Side-chain changes at a modelled nanobody interface with ApaG

A protein surface that mixes apolar, polar and charged groups poses a chemical problem: a binder must displace water from the oily parts without stranding a charge or a hydrogen-bonding group. The site examined here, on the Co2+/Mg2+ efflux protein ApaG from Candidatus Trichorickettsia mobilis, presented such a mixture across strands, loops and a little helix. The binder was a 114-residue nanobody. All complexes were modelled, and all binding outcomes were predicted from those models rather than measured.

Target sequence, possibly a single domain: MGISANQKQWIFIESTEDVRVSVQPEFYAEGSKIEQNSFVWLYSIRIENLSEIPIQVVGRHWQIFDANGKMEEVKGAGVVGQQPIIKPREVFEYTSQVRLFSSSGLMLGRYFAVNLATEQEFVINVPAFSLDINNDVRKIN

Starting nanobody: QVQLVESGGGLVQAEGSLRLSCLVSGDTSDFLLLGWYRQAPGKQREFVARIVTDSNIKYADSVRGRFTISKDNSKKTLYLQMGSLQPEDTAVYYCRLFSPEDYWGQGTQVTVSS

In silico complex, binder last:
């Protein structure tokens, strides 16, 4: 049924101005069609506000690379249809998915946010994360 | 290339039930991570539920215990069974195919009268 331990281990982590972004990708074999070179990953993201100031995530920017050097770029308002306000010490989590036409790749990203105390805009970096079929972390526990 | 079409909305009295459907069409080789969102007038679109498999489901706190998400892979259809409806559930309900891009249906109106 589930994988051993079936627990998320946040592999990719980066902080920007006391906002911590953690990413856990997972190859989604059930949603993939390998014979058609269609490979799907789920990726879970945790945006943790470690600062003393409420922030609002207002946009996102992704660069998605496959193993053949092809790059796709995505820019959009919000995250998963929302512009979440993340209060001090709070977390916003979501899961999404991505399809590549190769068995490996890389995602780079950033969020655009507003400091709600100052109204200043700032960028939150997403750790670059690899998309691989083999995920040894799940076998460890 | 992918289309999402919601149906099943309507007017219902408080404590009533509705079942929403979302037909996923187009050339998708995978019937993927799908979910429901809703948007009340003057508010941001908010998360309701999402499903990967029958054992991998997430609900918003406001609907847990009252709403049930499911999907039928053979029919490429996502469902939302809504029970114990309250006036604050009034919204346009949207189906979403999760991706780095935005894939949304046109929405279906649910109105819960007091």
């Amino acid at each position: 049924m589930g994988i051993s331990a079936n627990q998320k281990q946040w592999i990719f982590i980066e902080s920007t101005e006391d906002v911590r972004v953690s990413v856990q990708p997972e190859f989604y074999a059930e949603g993939s069609k390998i014979e058609q070179n269609s490979f799907v990953w789920l990726y879970s993201i945790r945006i943790e506000n470690l600062s003393e100031i409420p922030i609002q995530v207002v946009g996102r920017h992704w660069q998605i690379f496959d193993a053949n050097g092809k790059m796709e770029e995505v820019k959009g308002a919000g995250v998963v249809g929302q512009q979440p306000i993340i209060k001090p010490r709070e977390v916003f989590e979501y899961t999404s998915q991505v399809r590549l036409f190769s068995s490996s790749g890389l995602m780079l990203g950033r969020y655009f946010a507003v400091n709600l105390a100052t109204e200043q805009e700032f960028v939150i970096n997403v750790p670059a994360f690899s998309l691989d079929i083999n995920n040894d972390v799940r076998k460890i526990n | 290339q992918v289309q999402l079409v919601e149906s099943g909305g309507g007017l219902v009295q408080a404590e009533g039930s509705l079942r929403l459907s979302c037909l996923v069409s187009g050339d998708t080789s995978d019937f993927l991570l799908l979910g429901w969102y809703r948007q009340a007038p003057g508010k941001q679109r908010e998360f309701v539920a999402r499903i990967v498999t029958d054992s991998n489901i997430k609900y918003a706190d406001s609907v847990r215990g009252r709403f049930t998400i499911s999907k039928d892979n053979s029919k490429k259809t996502l469902y939302l069974q809504m029970g114990s409806l309250q006036p604050e559930d009034t919204a346009v309900y949207y189906c979403r195919l999760f991706s780095p891009e935005d894939y949304w249906g046109q929405g279906t109106q649910v109105t819960v009268s007091s």

Residues were numbered sequentially along each chain, not by an antibody scheme. Each step changed the binder and was compared with the current lead, initially the starting nanobody.

Step 1 was L33W. In CDR1, binder Leu33 lay against target Thr95, Ser96 and Gln97 and formed a backbone hydrogen bond to Gln97. The predicted binding outlook was negative. No reliable pose emerged, so the tryptophan's contacts could not be assigned, but its large, rigid ring may have crowded a strand that leucine approached closely.

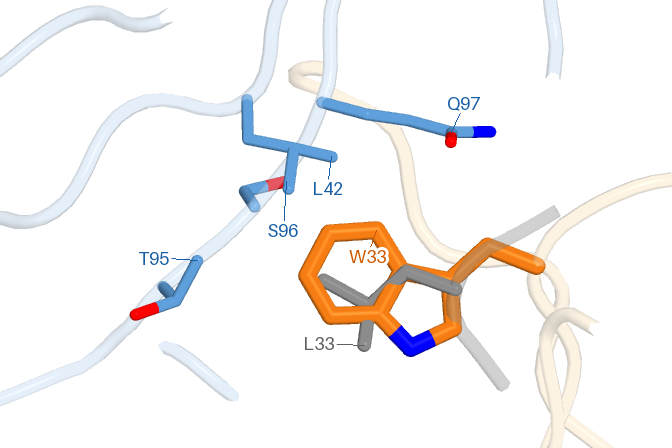
L33W beside target Leu42, Thr95, Ser96 and Gln97, with the old side chain gray, the new one orange and target residues blue. The close-ups each come from a single predicted structure, whose polar contacts are dashed; the text goes by what most predictions agree on, which may be fewer bonds.

Step 2 was D30G/S99Q. Binder Asp30 in CDR1 formed a salt bridge with target Arg99, and binder Ser99 in CDR3 made a backbone hydrogen bond to target Ser96. Here the changes lowered predicted binding, and the placement of the variant was uncertain. Glycine could not keep the salt bridge, and glutamine may have been too long for a close backbone approach; the two effects were not separable.

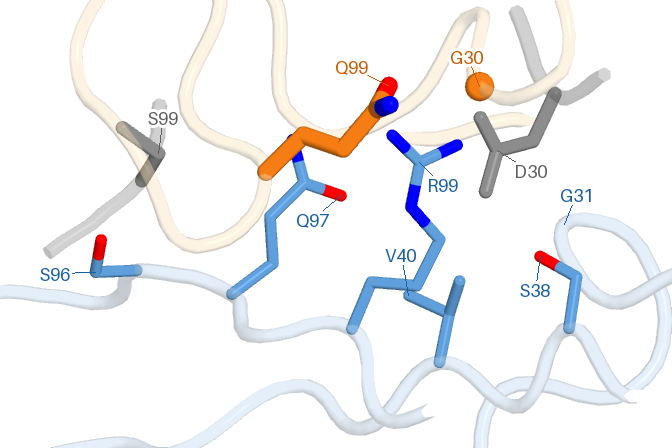
D30G/S99Q laid onto the earlier pose, near target Ser96, Gln97 and Arg99.

Step 3, L33Y, replaced the binder leucine that covered target Thr95 to Gln97. This was predicted to make the nanobody bind worse. The model settled on no dependable arrangement. As with tryptophan, a plausible reading was that a flat aromatic ring fitted this spot less well than a branched aliphatic chain.

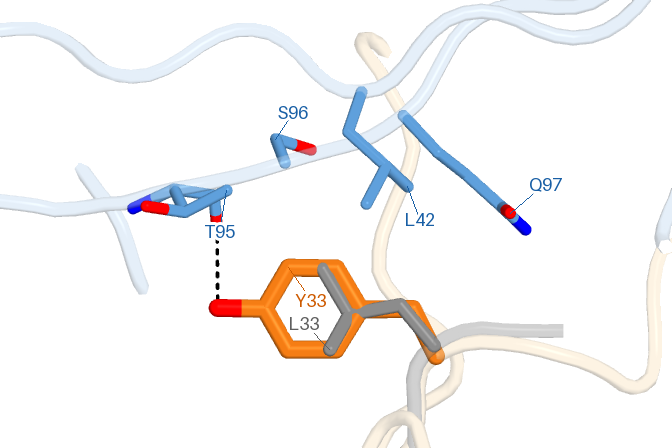
L33Y beside target Leu42, Thr95, Ser96 and Gln97.

Step 4 was L97K in CDR3, where binder Leu97 only grazed target Gln97. Under this variant, interaction with the target was predicted to be disfavoured, and the pose was unresolved. So slight a contact did not explain the result. Leucine may have supported the CDR3 loop in a way that charged lysine could not.

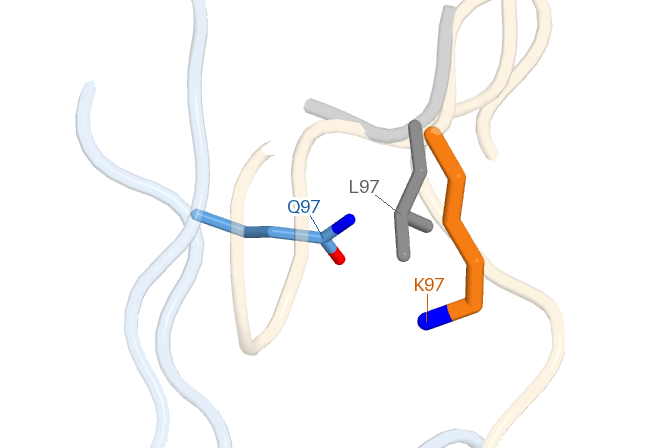
L97K laid onto the earlier pose, near target Gln97.

Step 5 was S29R/L33G, both in CDR1. Binder Ser29 rested against target Lys33, and binder Leu33 against target Thr95 to Gln97. The computed outlook for binding was unfavourable, with no trustworthy pose. Arginine could have been repelled by the target lysine, while glycine removed the side chain that covered the strand. Either might have been responsible.

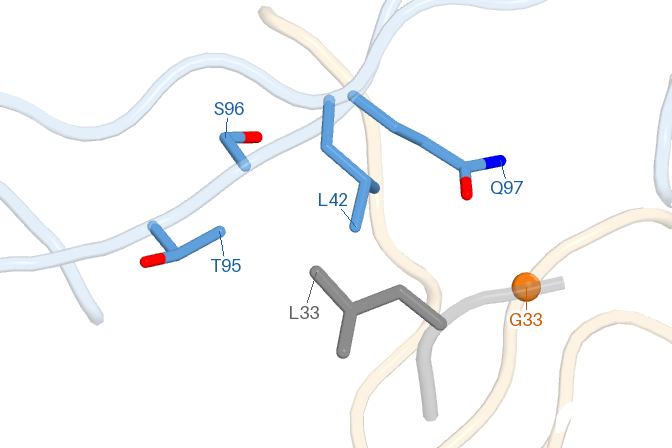
L33G beside target Leu42, Thr95, Ser96 and Gln97.

Step 6 was S29D/T53V. Binder Ser29 touched target Lys33, and binder Thr53 in CDR2 brushed target Glu30. The pair reduced predicted binding, and the complex could not be placed with confidence. Although aspartate might have been expected to suit a neighbouring lysine, any such benefit was absent or outweighed. The contacts offered no clear explanation.

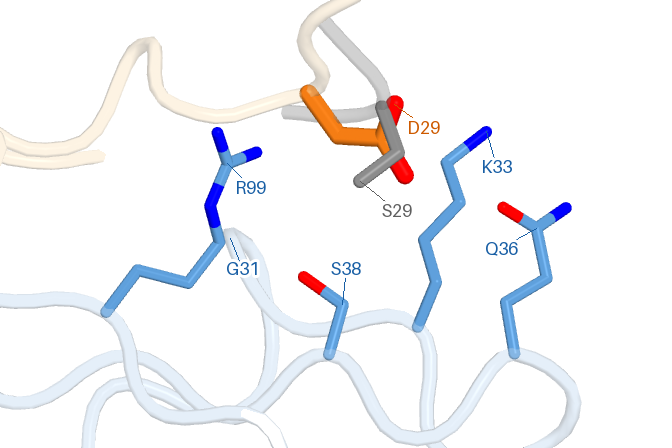
S29D laid onto the earlier pose, near target Gly31, Lys33 and Arg99.

Step 7 was S99K/P100L in CDR3. Binder Ser99 made its backbone hydrogen bond to target Ser96, while binder Pro100 made one to target Arg60 and nestled against target Ile64, Val74 and Val98. The changes were expected to leave the nanobody a poorer binder, and its position was poorly defined. Leucine kept the apolar character but not proline's restraint on the backbone, and lysine added bulk and charge next door. Either could have disturbed the loop.

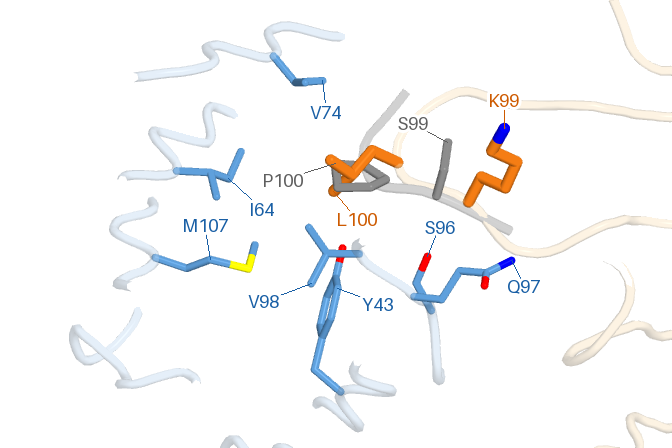
S99K/P100L near target Ile64, Val74, Ser96 and Val98.

Step 8 was L32M/D102V. Binder Leu32 in CDR1 lightly touched target Gly31, Val40 and Gln97, and binder Asp102 in CDR3 formed a salt bridge with target Arg60. For this variant, modelled interaction with the target was disfavoured, and no firm pose was found. Loss of the carboxylate facing the arginine was the simpler explanation, though methionine may also have contributed.

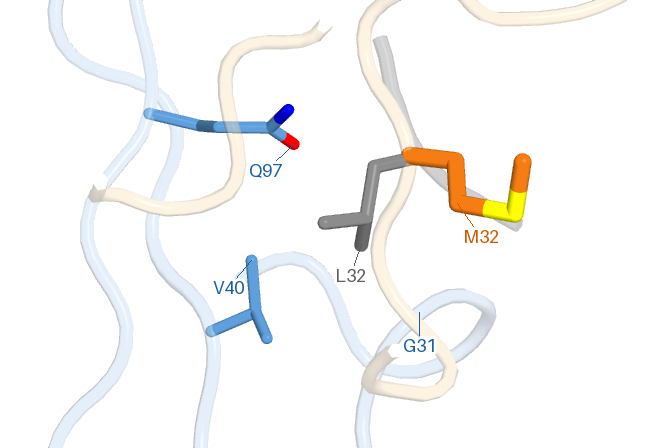
L32M laid onto the earlier pose, near target Gly31, Val40 and Gln97.

Step 9 was R50Q/P100K. Binder Arg50 in CDR2 made marginal contact with target Thr95, and binder Pro100 occupied the patch formed by target Ile64, Val74 and Val98. The predicted binding outlook was negative, and the new contacts remained undetermined. Lysine would have brought a charge to an apolar patch and, like leucine, loosened the backbone. The share due to R50Q was unknown.

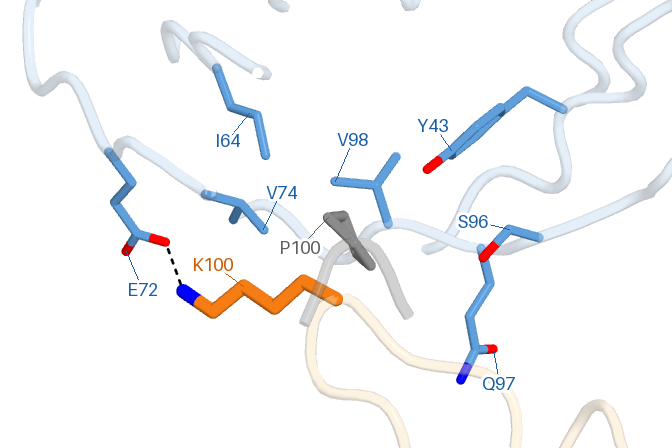
P100K near target Ile64, Val74 and Val98.

Step 10 was V52T in CDR2, where binder Val52 sat against target Tyr28 and Leu42. Here the change lowered predicted binding and left the pose in doubt. Threonine has nearly the shape of valine but carries a hydroxyl in place of a methyl group, so the result suggested that this contact depended on being hydrophobic.

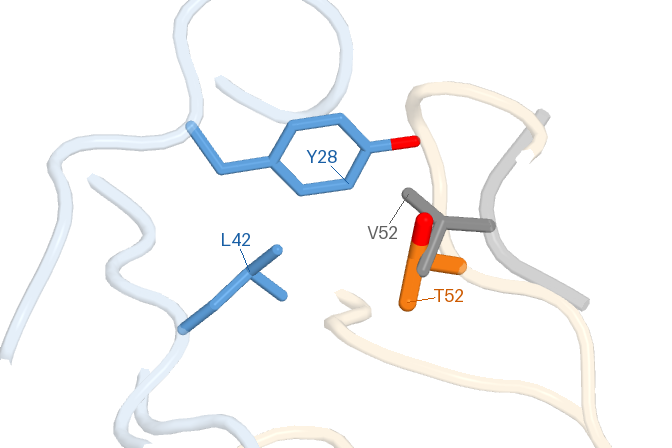
V52T laid onto the earlier pose, beside target Tyr28 and Leu42.

Step 11 was N56R, also in CDR2. Binder Asn56 had no persistent contact with the target. The change was predicted to make the nanobody bind far better. The new Arg56 formed a salt bridge with target Glu26, probably because its long, positively charged side chain reached a carboxylate that asparagine could not. Since an idle position had been recruited by a single change, the gain could be assigned to it. The N56R variant became the current lead.

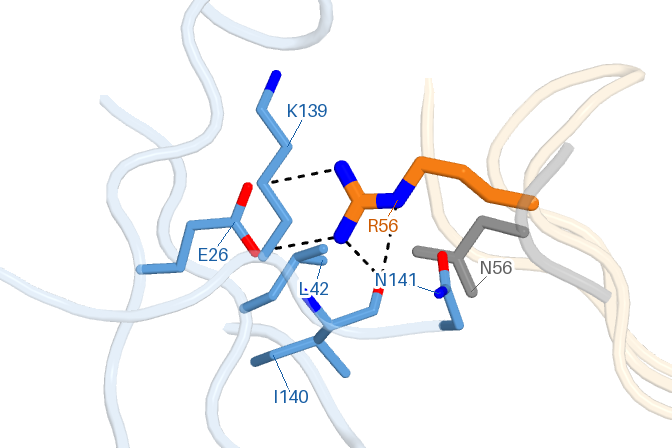
N56R near target Glu26, Lys139, Ile140 and Asn141.

Step 12 added D30A/R50P to that lead. Binder Asp30 leaned on target Arg99 and formed a salt bridge with it, while binder Arg50 skimmed target Thr95 and Asn141. Under this variant, predicted interaction with the target was strongly disfavoured, with no credible pose. Alanine removed the charge pair, and proline, which lacks a backbone amide hydrogen, may have distorted the start of CDR2. Neither was tested alone.

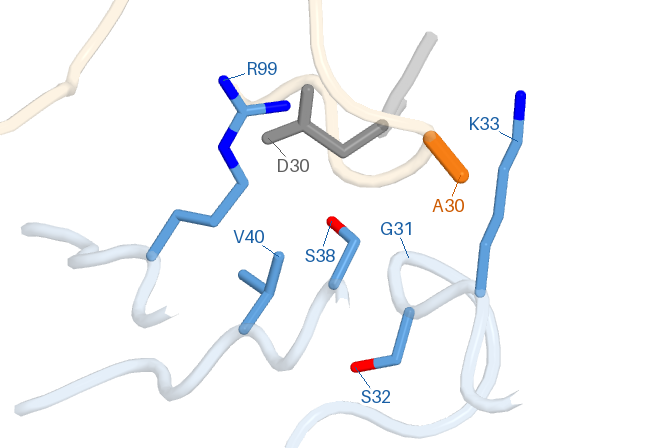
D30A laid onto the earlier pose, near target Lys33, Val40 and Arg99.

Step 13 was L33F/S99L. In the current lead, binder Leu33 contacted target Leu42 and Thr95 to Gln97, with a backbone hydrogen bond to Gln97, and binder Ser99 kept its own to target Ser96. The computed binding outlook was strongly negative, and the pose could not be established. The result was consistent with both positions having little room, although it did not show which change mattered more.

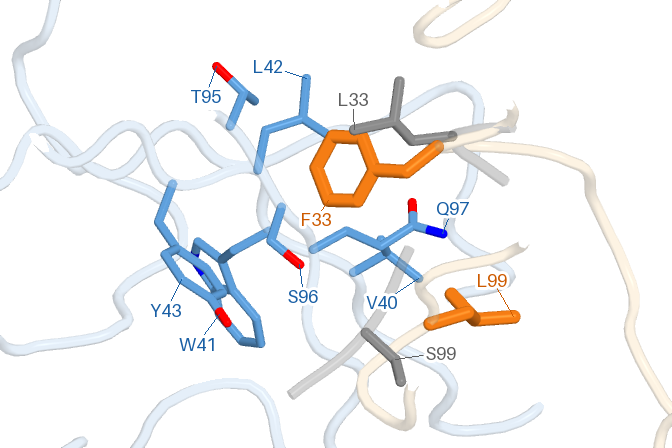
L33F/S99L laid onto the earlier pose, near target Leu42, Thr95, Ser96 and Gln97.

Step 14 was S29F/V52I. Binder Ser29 by then only glanced off target Lys33 and Arg99, and binder Val52 still met target Tyr28 and Leu42. Here the pair greatly raised predicted binding. The new Phe29 lay across target Val40, Gln97, Val98 and Arg99 and made a backbone hydrogen bond to Gln97, while Ile52 retained valine's partners.

Elsewhere in CDR1, binder Thr28 came against target Lys33 and binder Leu32 against target Tyr28. Binder Asp30 lost its salt bridge and other contact with target Arg99, and binder Leu33 lost its hydrogen bond to target Gln97. Greater burial of apolar surface probably outweighed these losses, but neither change was isolated. The variant became the current lead, carrying S29F/V52I along with N56R.

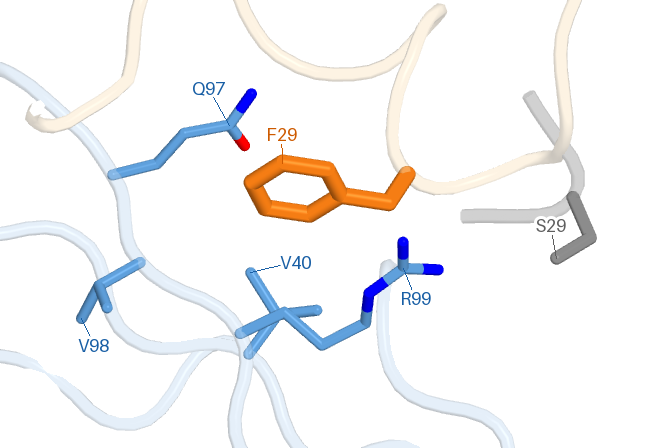
S29F with the earlier binder laid onto the new pose, beside target Val40, Gln97, Val98 and Arg99.

Step 15 was D27L/D102Q. In the current lead, binder Asp27 in CDR1 formed a salt bridge with target Arg99, and binder Asp102 formed one with target Arg60. The changes were predicted to make the nanobody bind far worse, and no convincing pose was obtained. Both removed a negative charge facing an arginine, which was the likely cause, though their separate costs were unknown.

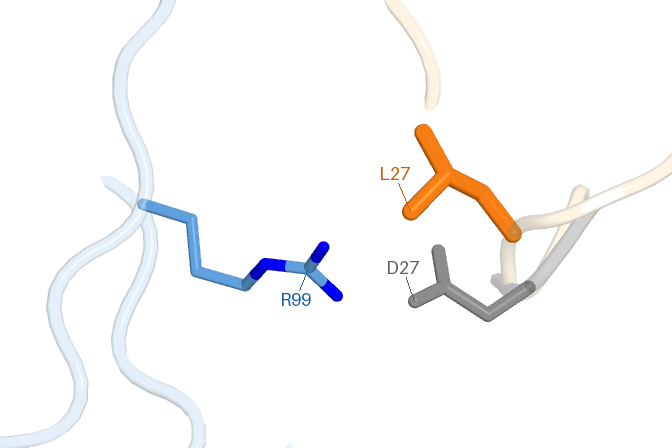
D27L laid onto the earlier pose, beside target Arg99.

The best design overall was the lead from step 14, S29F/V52I/N56R, with a confidently modelled interface and far better predicted binding than the start.

Final nanobody: QVQLVESGGGLVQAEGSLRLSCLVSGDTFDFLLLGWYRQAPGKQREFVARIITDSRIKYADSVRGRFTISKDNSKKTLYLQMGSLQPEDTAVYYCRLFSPEDYWGQGTQVTVSS

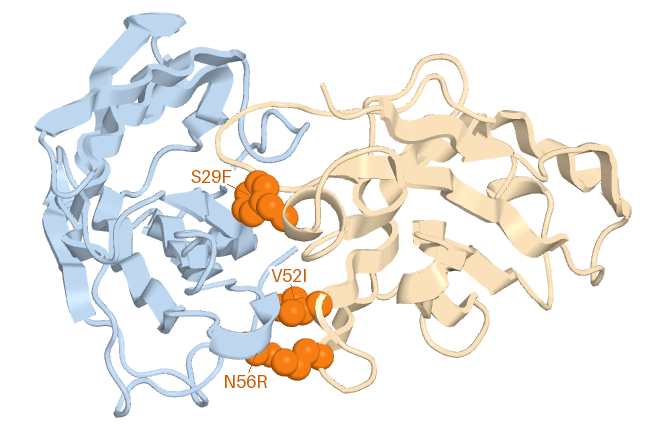
The final complex, with the target pale blue, the binder pale orange and side chains that differ from the start as orange spheres.

For this target, the predictions favoured a close fit along the strand from Thr95 to Arg99. Binder Phe29, Phe98 and Ser99 made backbone hydrogen bonds to it, and binder Leu33 covered it. Apolar side chains suited the surrounding patches: phenylalanine at binder position 29 over target Val40 and Val98, valine or isoleucine at 52 against target Tyr28 and Leu42, and proline at 100 against target Ile64 and Val98. Binder Tyr37, Arg96 and Trp104, never varied, met the target loop from Val80 to Gln82.

The predictions also favoured complementary charges. Binder Arg56 paired with target Glu26 and, in the final model, also lay along target Lys139 and Ile140, hydrogen bonding to the latter's backbone. Binder Asp102 paired with target Arg60, and a CDR1 aspartate, first Asp30 and finally Asp27, paired with target Arg99.

The single changes to avoid, on these predictions, were tryptophan or tyrosine at binder position 33, threonine at 52 and lysine at 97. On the weaker evidence of paired changes, the models also argued against a charge at binder position 29, a larger side chain at 99, replacement of binder Arg50 or Pro100, and removal of an aspartate that faced a target arginine.